Designing a minibinder against prevent-host-death protein

A tryptophan on an extended loop is the most distinctive residue of this site on prevent-host-death protein. The loop runs on to an arginine and a proline, and a helical surface forms the rest of the site.

Target sequence: MKTEARPSFKSSELSRSSADVFAEASDHPVTVTRRDGENLTLMSEREDRARNELLEIAGQLIGAATMNDGNLTRFMTDHFPWMLAFSPQDQDECARDVLNAARASFSVGQSHLALSTLTSWRETAEAIAAGLGESPVEWLEDDEPVERP

The starting binder, with 65 residues and three helices: SEDIWEIVEYILEILREAGLLKVAPVWSDDDEVWDKIREVLEEAKRGEITLPQAFHKILMILRNL

Predicted structure:
């Protein structure tokens, strides 16, 4: 449940207590109130990118509104070309995951889920480019149980 | 068993080099996180998910999601 009001600081607090303001802004967006202007929002670059990526995903949803699931994957792969590192099955899984995370983010206003999901899939594509899965992993040493560290 | 550990170490080293791990390796701090990662790797071992899907799920677990 999203019950937290966005923290608010006066512009004078930005001058006198900047460390506190920056610490809060690094965790989540904050409002800066001004005597003679509309409120401003201060946020990390990470949060700004997350919001921009969520808007791009929303654009993909709008573009795909009349298409089946396979066409959605094509639209998203066009926008996120790193998805081409995946098999078609994994492209579909990535697209589904990102869209579901975006739907959840829209529903509760939490951009972190969409960003984390998109970032984790991109990092997976980077790992494939670095060699993930090129060597067979002998998963099936079945004569021994998996043990904790 | 050691093969699963080597894959976990490989994944965590990639994350550490990318600056995504802010503190000590996660499994040393939380048995619940290790149990979740092990379950994902067992799914991949059984062929229920692909290795990229497992990698993605592990990254999500490390982000506490």
């Amino acid at each position: 449940m999203k019950t937290e009001a966005r923290p608010s600081f006066k512009s004078s607090e930005l001058s006198r207590s900047s460390a506190d303001v920056f610490a809060e802004a690094s965790d989540h967006p904050v409002t800066v109130t001004r005597r003679d202007g509309e409120n401003l929002t201060l946020m990390s670059e990470r949060e700004d990118r997350a919001r921009n990526e969520l808007l791009e995903i929303a654009g993909q949803l709008i573009g795909a509104a009349t298409m089946n699931d396979g066409n959605l994957t094509r639209f998203m792969t066009d926008h996120f070309p790193w998805m081409l590192a995946f098999s078609p099955q994994d492209q579909d899984e990535c697209a589904r995951d990102v869209l579901n995370a975006a739907r959840a983010s829209f529903s509760v206003g939490q951009s972190h889920l969409a960003l984390s999901t998109l970032t984790s899939w991109r990092e997976t594509a980077e790992a494939i480019a670095a060699g993930l899965g090129e060597s067979p992993v002998e998963w099936l040493e079945d004569d021994e149980p998996v043990e904790r560290p | 068993s050691e093969d699963i550990w080597e894959i976990v170490e490989y994944i965590l080293e990639i994350l550490r080099e990318a600056g995504l791990l802010k503190v000590a390796p996660v499994w040393s701090d939380d048995d619940e996180v290790w149990d979740k990662i092990r379950e994902v790797l067992e799914e991949a071992k059984r062929g229920e998910i692909t290795l990229p899907q497992a990698f993605h799920k592990i990254l999500m677990i490390l982000r506490n999601l």

All structures here come from computer models, and every effect on binding is predicted from those models rather than measured. Each variant swaps binder residues in the best design so far and is compared with it. Only improvements are carried forward.

Q: Binder S1 grazes target E144, P145 and V146, while binder E42, in helix 2, has no steady contact. Would S1E+E42Q be expected to raise or lower binding?

A: Neither; predicted binding stays about the same. Neither new residue engages the target steadily, so the serine's light touch probably counts for little.

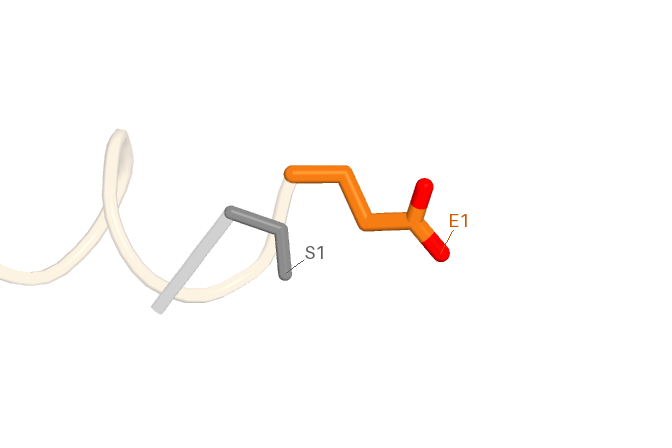
S1E, with the old binder overlaid on the new pose, the old side chain gray and the new orange; target residues, otherwise blue, are too distant to draw. The close-ups each come from a single predicted structure, whose polar contacts are dashed; the description keeps to bonds found in a majority of the models.

Q: Neither E2, in the binder's opening loop, nor A18, in helix 1, has a steady target contact. What is the effect of E2M+A18L?

A: Favourable: predicted binding improves, and both swaps are kept. M2 forms backbone-to-backbone hydrogen bonds with target E138 and L140, and L18 rests against target E126 and A127. Binder S1 and W5 also gain contact with target L140 and E147, respectively. Backbone pairing, leucine's longer nonpolar reach or both could be responsible.

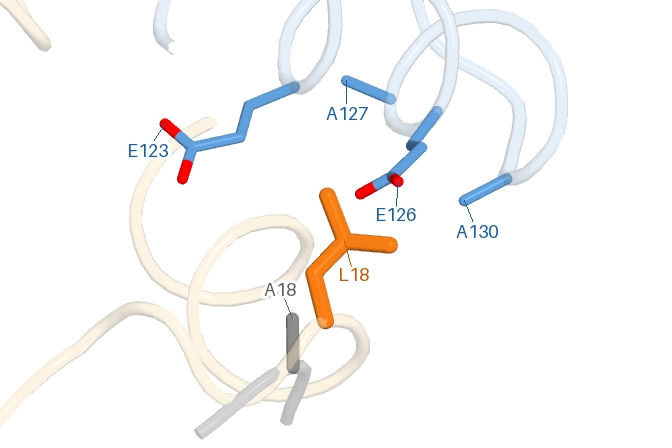
A18L near target E123, E126, A127 and A130, with the old binder overlaid on the new pose.

Q: Binder I4, in helix 1, brushes target W139. Binder K45, in helix 2, lies against that ring and hydrogen-bonds to the backbone of target L140. Is I4Q+K45R worth pursuing?

A: No, it is predicted to bind worse. R45 keeps the ring contact and forms a salt bridge with target D142, while Q4 only skims target W139 and V146. Binder M2 loses its backbone bond to target L140, so a looser hold on the loop may outweigh the charge pair.

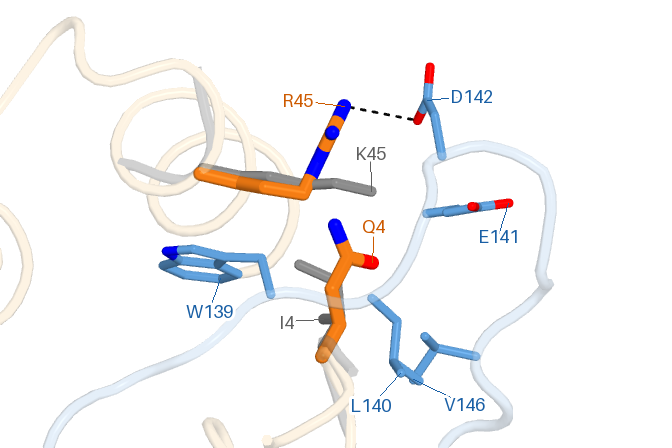
I4Q+K45R with target W139, L140, D142 and V146.

Q: Binder Y10, in helix 1, meets target L132 and hydrogen-bonds to the backbone of G131 and G133. Binder D31, in helix 2, forms a salt bridge with target R148. Would Y10K+D31F make the complex more or less stable?

A: Much less stable, by prediction. K10 has no steady contact, and F31 only grazes the arginine. Lysine lacks tyrosine's ring and hydroxyl, and phenylalanine lacks aspartate's charge, so either swap could account for the drop.

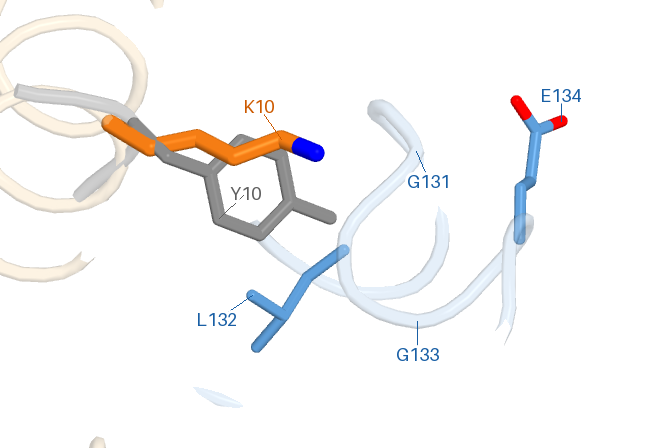
Y10K with target G131, L132, G133 and E134.

Q: Consider F55Q, in binder helix 3, where the phenylalanine sits against target T124, A127 and L132. Does it raise, lower or preserve binding?

A: It lowers predicted binding sharply. The binder can no longer be placed reliably, so the new contacts are unknown. This largely nonpolar patch probably suits an aromatic ring far better than an amide that needs hydrogen-bond partners.

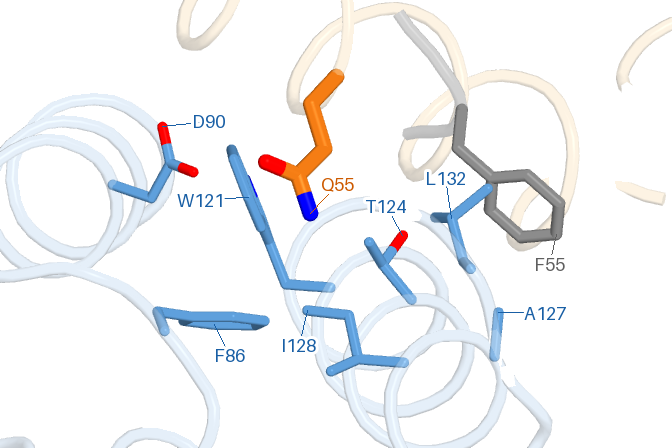
F55Q overlaid on the earlier pose, with target W121, T124, A127, I128 and L132.

Q: Binder A44, in helix 2, touches target W139. Would A44F be expected to raise or lower binding?

A: Neither; computed binding hardly moves. F44 reaches target V137 as well as W139, while binder K45 loses its bond to the target backbone. The gains and losses may cancel.

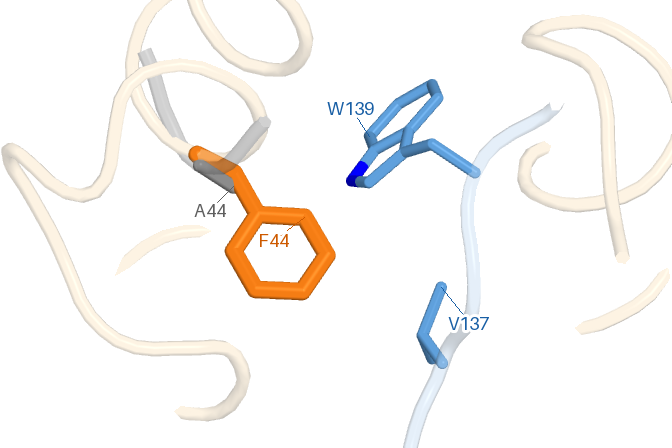
A44F with target V137 and W139.

Q: Binder L51, in helix 3, leans on target L132. How does L51V affect binding?

A: Unfavourably: predicted binding suffers. V51 meets the same leucine, so the contacts alone do not explain the loss. The shorter side chain may fit less snugly, and valine is generally less suited to a helix.

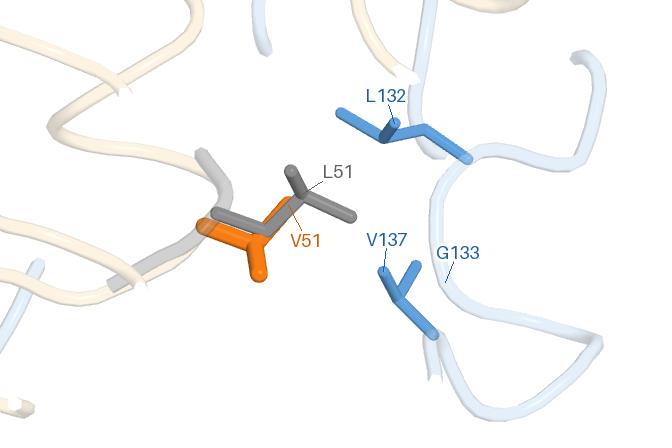
L51V with target L132, G133 and V137.

Q: In the loop after binder helix 1, S28 makes a backbone hydrogen bond to target R148, and binder D30 brushes the same arginine. Is S28E+D30L worth pursuing?

A: Not for binding, which is predicted to be about unchanged. E28 only skims the arginine, and L30 has no steady contact. The original side chains therefore seem dispensable.

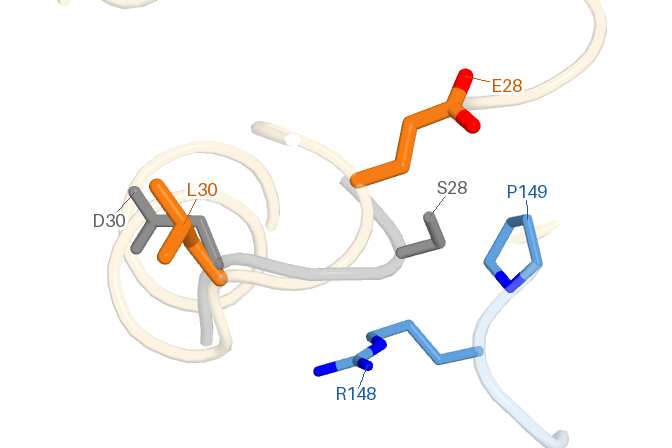
S28E+D30L with target R148 and P149.

Q: Binder W5, in helix 1, lies along target V146 to P149 and hydrogen-bonds to the E147 backbone. Binder H56, in helix 3, meets target T117, S120 and W121, hydrogen-bonding to the last. Would W5H+H56L make the complex more or less stable?

A: Far less stable in the prediction, with no dependable pose from which to read contacts. Histidine offers less surface than tryptophan, and leucine's side chain cannot hydrogen-bond. Either change, or both, could be the cause.

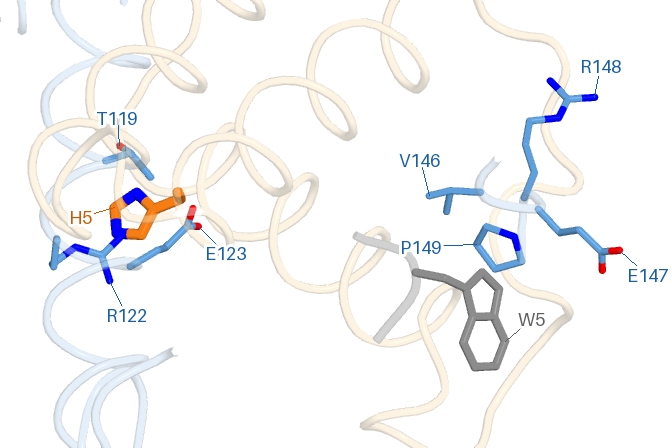
W5H overlaid on the earlier pose, with target residues including V146, E147, R148 and P149.

Q: Consider D3S+L65M. Binder D3, just before helix 1, touches target L140, and the binder's terminal L65 grazes target S116. Does the pair raise, lower or preserve binding?

A: It roughly preserves predicted binding. S3 only brushes target L140, and M65 has no steady contact. Neither of the weakened contacts appears to contribute much.

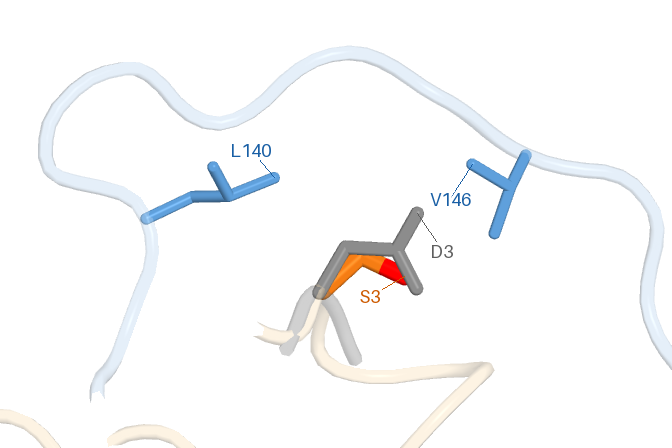
D3S with target L140 and V146.

Q: Binder E17, in helix 1, skims target A130, while binder L59, in helix 3, rests on target S120 and E123. Would E17W+L59S be expected to raise or lower binding?

A: Lower it, according to the prediction. W17 still hardly reaches the alanine. S59 hydrogen-bonds to target S120, as does binder H56, while binder R63 loses its bond there. These polar contacts may not repay the loss of leucine's packing, though the two swaps are not tested separately.

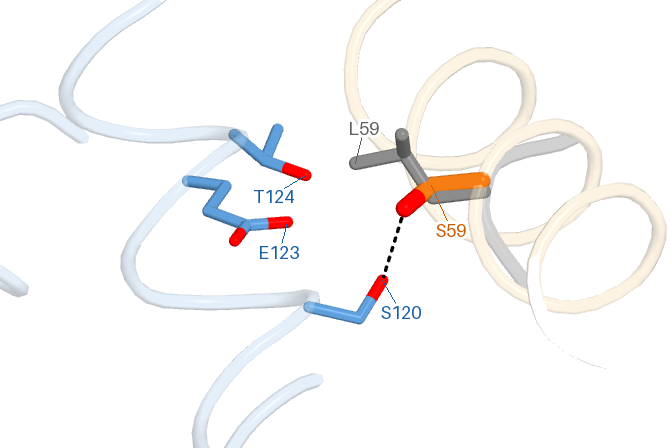
L59S with target S120, E123 and T124.

Q: Binder I7, in helix 1, sits against target V137 and W139. What is the effect of I7A?

A: Neutral: modelled binding is essentially unaltered. A7 keeps only the tryptophan contact, and binder A44 loses its own contact with that ring. Bulk at position 7 seems unnecessary.

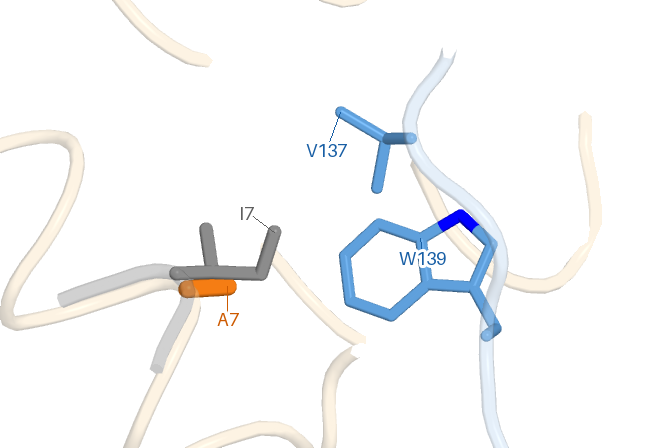
I7A with target V137 and W139.

Q: Binder M2 pairs its backbone with those of target E138 and L140. Is M2Q worth pursuing?

A: Not for binding; the prediction is about the same. Q2 retains the bond to target L140, though not to E138. A contact made through the backbone plausibly tolerates different side chains.

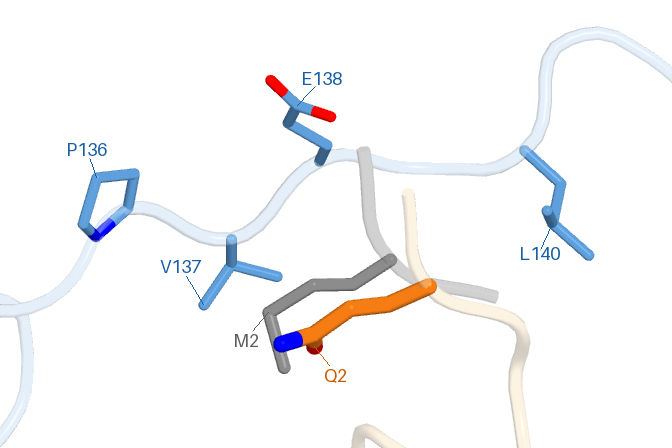
M2Q with target P136, V137, E138 and L140.

Q: Binder position 44 still holds alanine against target W139. With A44M, would the complex be more or less stable?

A: More stable, by prediction, and the swap joins the best design so far. M44 lies against the tryptophan. Elsewhere, binder P52 gains contact with target D90, and binder H56 replaces R63 in hydrogen-bonding to target S120. Since phenylalanine brings no gain here, size alone is unlikely to be the reason; flexible methionine may fit the ring better.

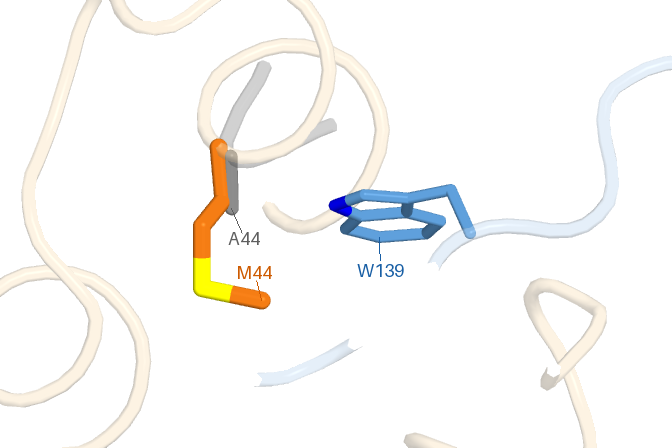
A44M with target W139.

Q: Consider D3G+P52F. Binder D3 now touches target L140 and V146, and binder P52, early in helix 3, meets target D90 and I128. Does the pair raise, lower or preserve binding?

A: It lowers predicted binding. F52 keeps proline's partners and adds target L132 and G133, while G3 only grazes target W139 and L140. Glycine may loosen the binder's opening loop, or the large ring may crowd its surroundings.

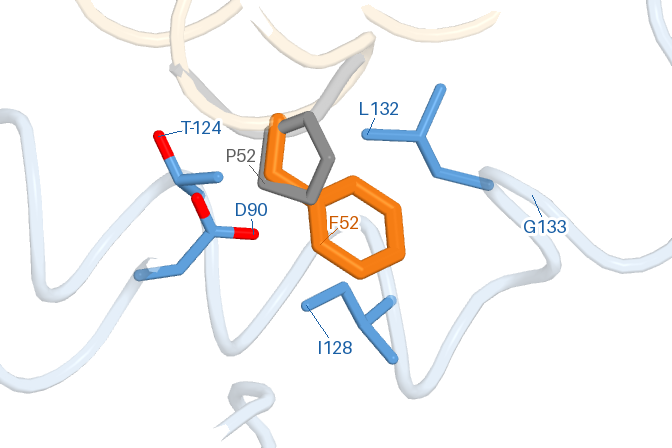
P52F with target D90, T124, I128, L132 and G133.

Q: Binder L20, in the loop after helix 1, rests on target E123. Would L20N be expected to raise or lower binding?

A: Binding is expected to fall. N20 only brushes target E123 and E126, and binder W5 loses contact with target P149. Leucine probably covers the nonpolar stem of the glutamate better than polar asparagine can.

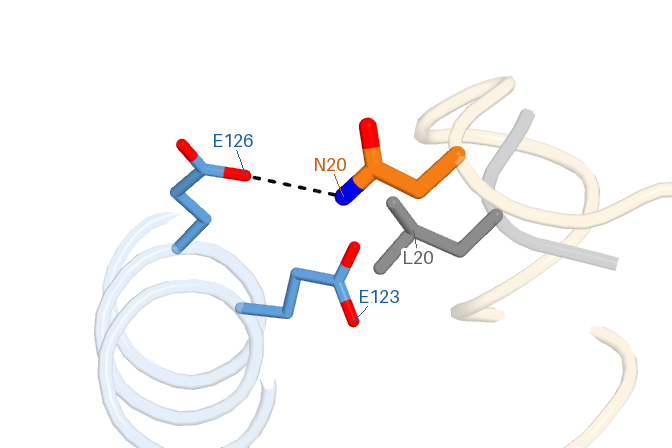
L20N with target E123 and E126.

Q: Binder I7 contacts target V137 and W139, while binder L41, in helix 2, hardly reaches that tryptophan. How does I7V+L41I affect binding?

A: Favourably: predicted binding improves, and both swaps are kept. V7 and I41 both sit against target W139, and binder M44 now reaches target V137, although binder I4 leaves the ring. The side chains may fit together better around the tryptophan, but neither swap can be credited alone.

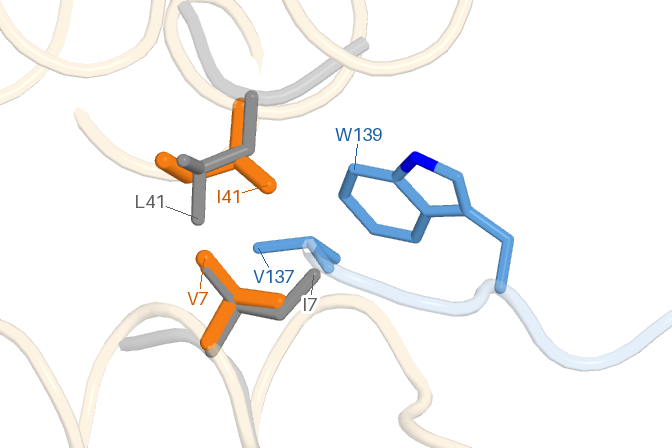
I7V+L41I with target V137 and W139.

Q: In the best design so far, binder D3 touches target V146. Is D3I worth pursuing?

A: No, it is predicted to bind far worse. I3 meets target L140 instead, binder W5 loses its hydrogen bond to the backbone of target V146, and binder M44 leaves target V137. Aspartate and serine can both cap the start of a helix with a side-chain hydrogen bond, whereas isoleucine and glycine cannot. Such a cap is an inference, but it fits every variant at this position.

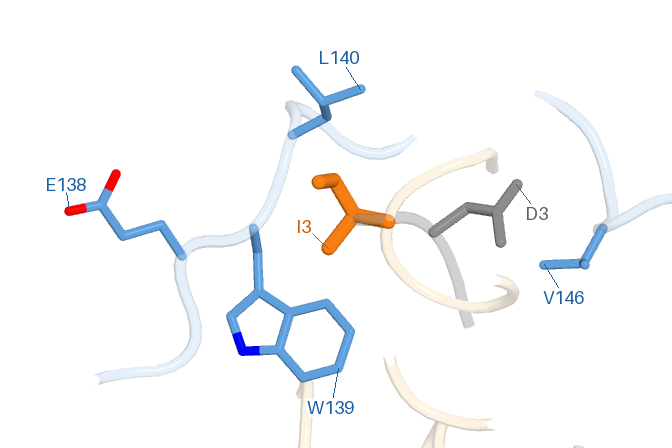
D3I with target E138, W139, L140 and V146.

The best design overall carries E2M+I7V+A18L+L41I+A44M. It is predicted to bind far better than the start, and its interface is modelled with confidence.

Final sequence: SMDIWEVVEYILEILRELGLLKVAPVWSDDDEVWDKIREVIEEMKRGEITLPQAFHKILMILRNL

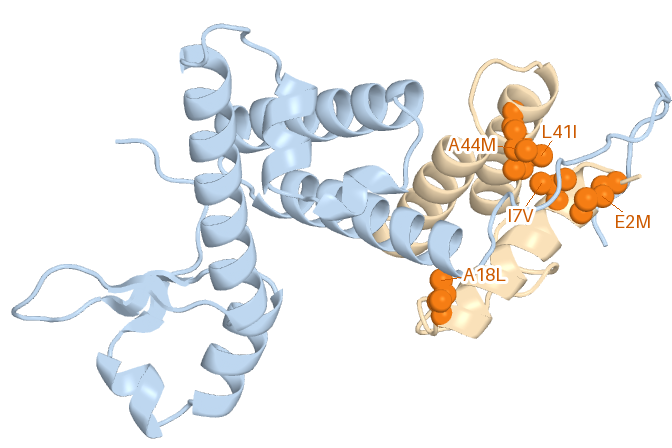
The whole final complex, with the target pale blue, the binder pale orange and side chains that differ from the start as orange spheres.

On the target's helical surface, the predictions favour nonpolar packing with a few well-placed polar groups. The clearest cases are the binder's aromatic F55 against target T124, A127 and L132, and its leucines L20 and L51 against target E123 and L132, respectively. Paired swaps also suggest keeping binder L59, along with H56 for its hydrogen bond to target W121.

Along the target's loop, the predictions favour surrounding W139 with the binder's aliphatic V7, I41 and M44, and pairing backbones through binder position 2. Binder position 3 appears to need a small polar residue such as aspartate or serine. With less certainty, since each is changed only in a pair, they support binder L18 on target A127, the aromatic Y10 beside target L132, and binder W5 and the acidic D31 at target R148.

The predictions argue against polar replacements for binder L20 or F55, shortening L51 to valine, and isoleucine at position 3. Extra bulk, an extra hydrogen bond or a new salt bridge does not by itself assure a gain; this target appears to favour side chains whose shape fits the surface they meet.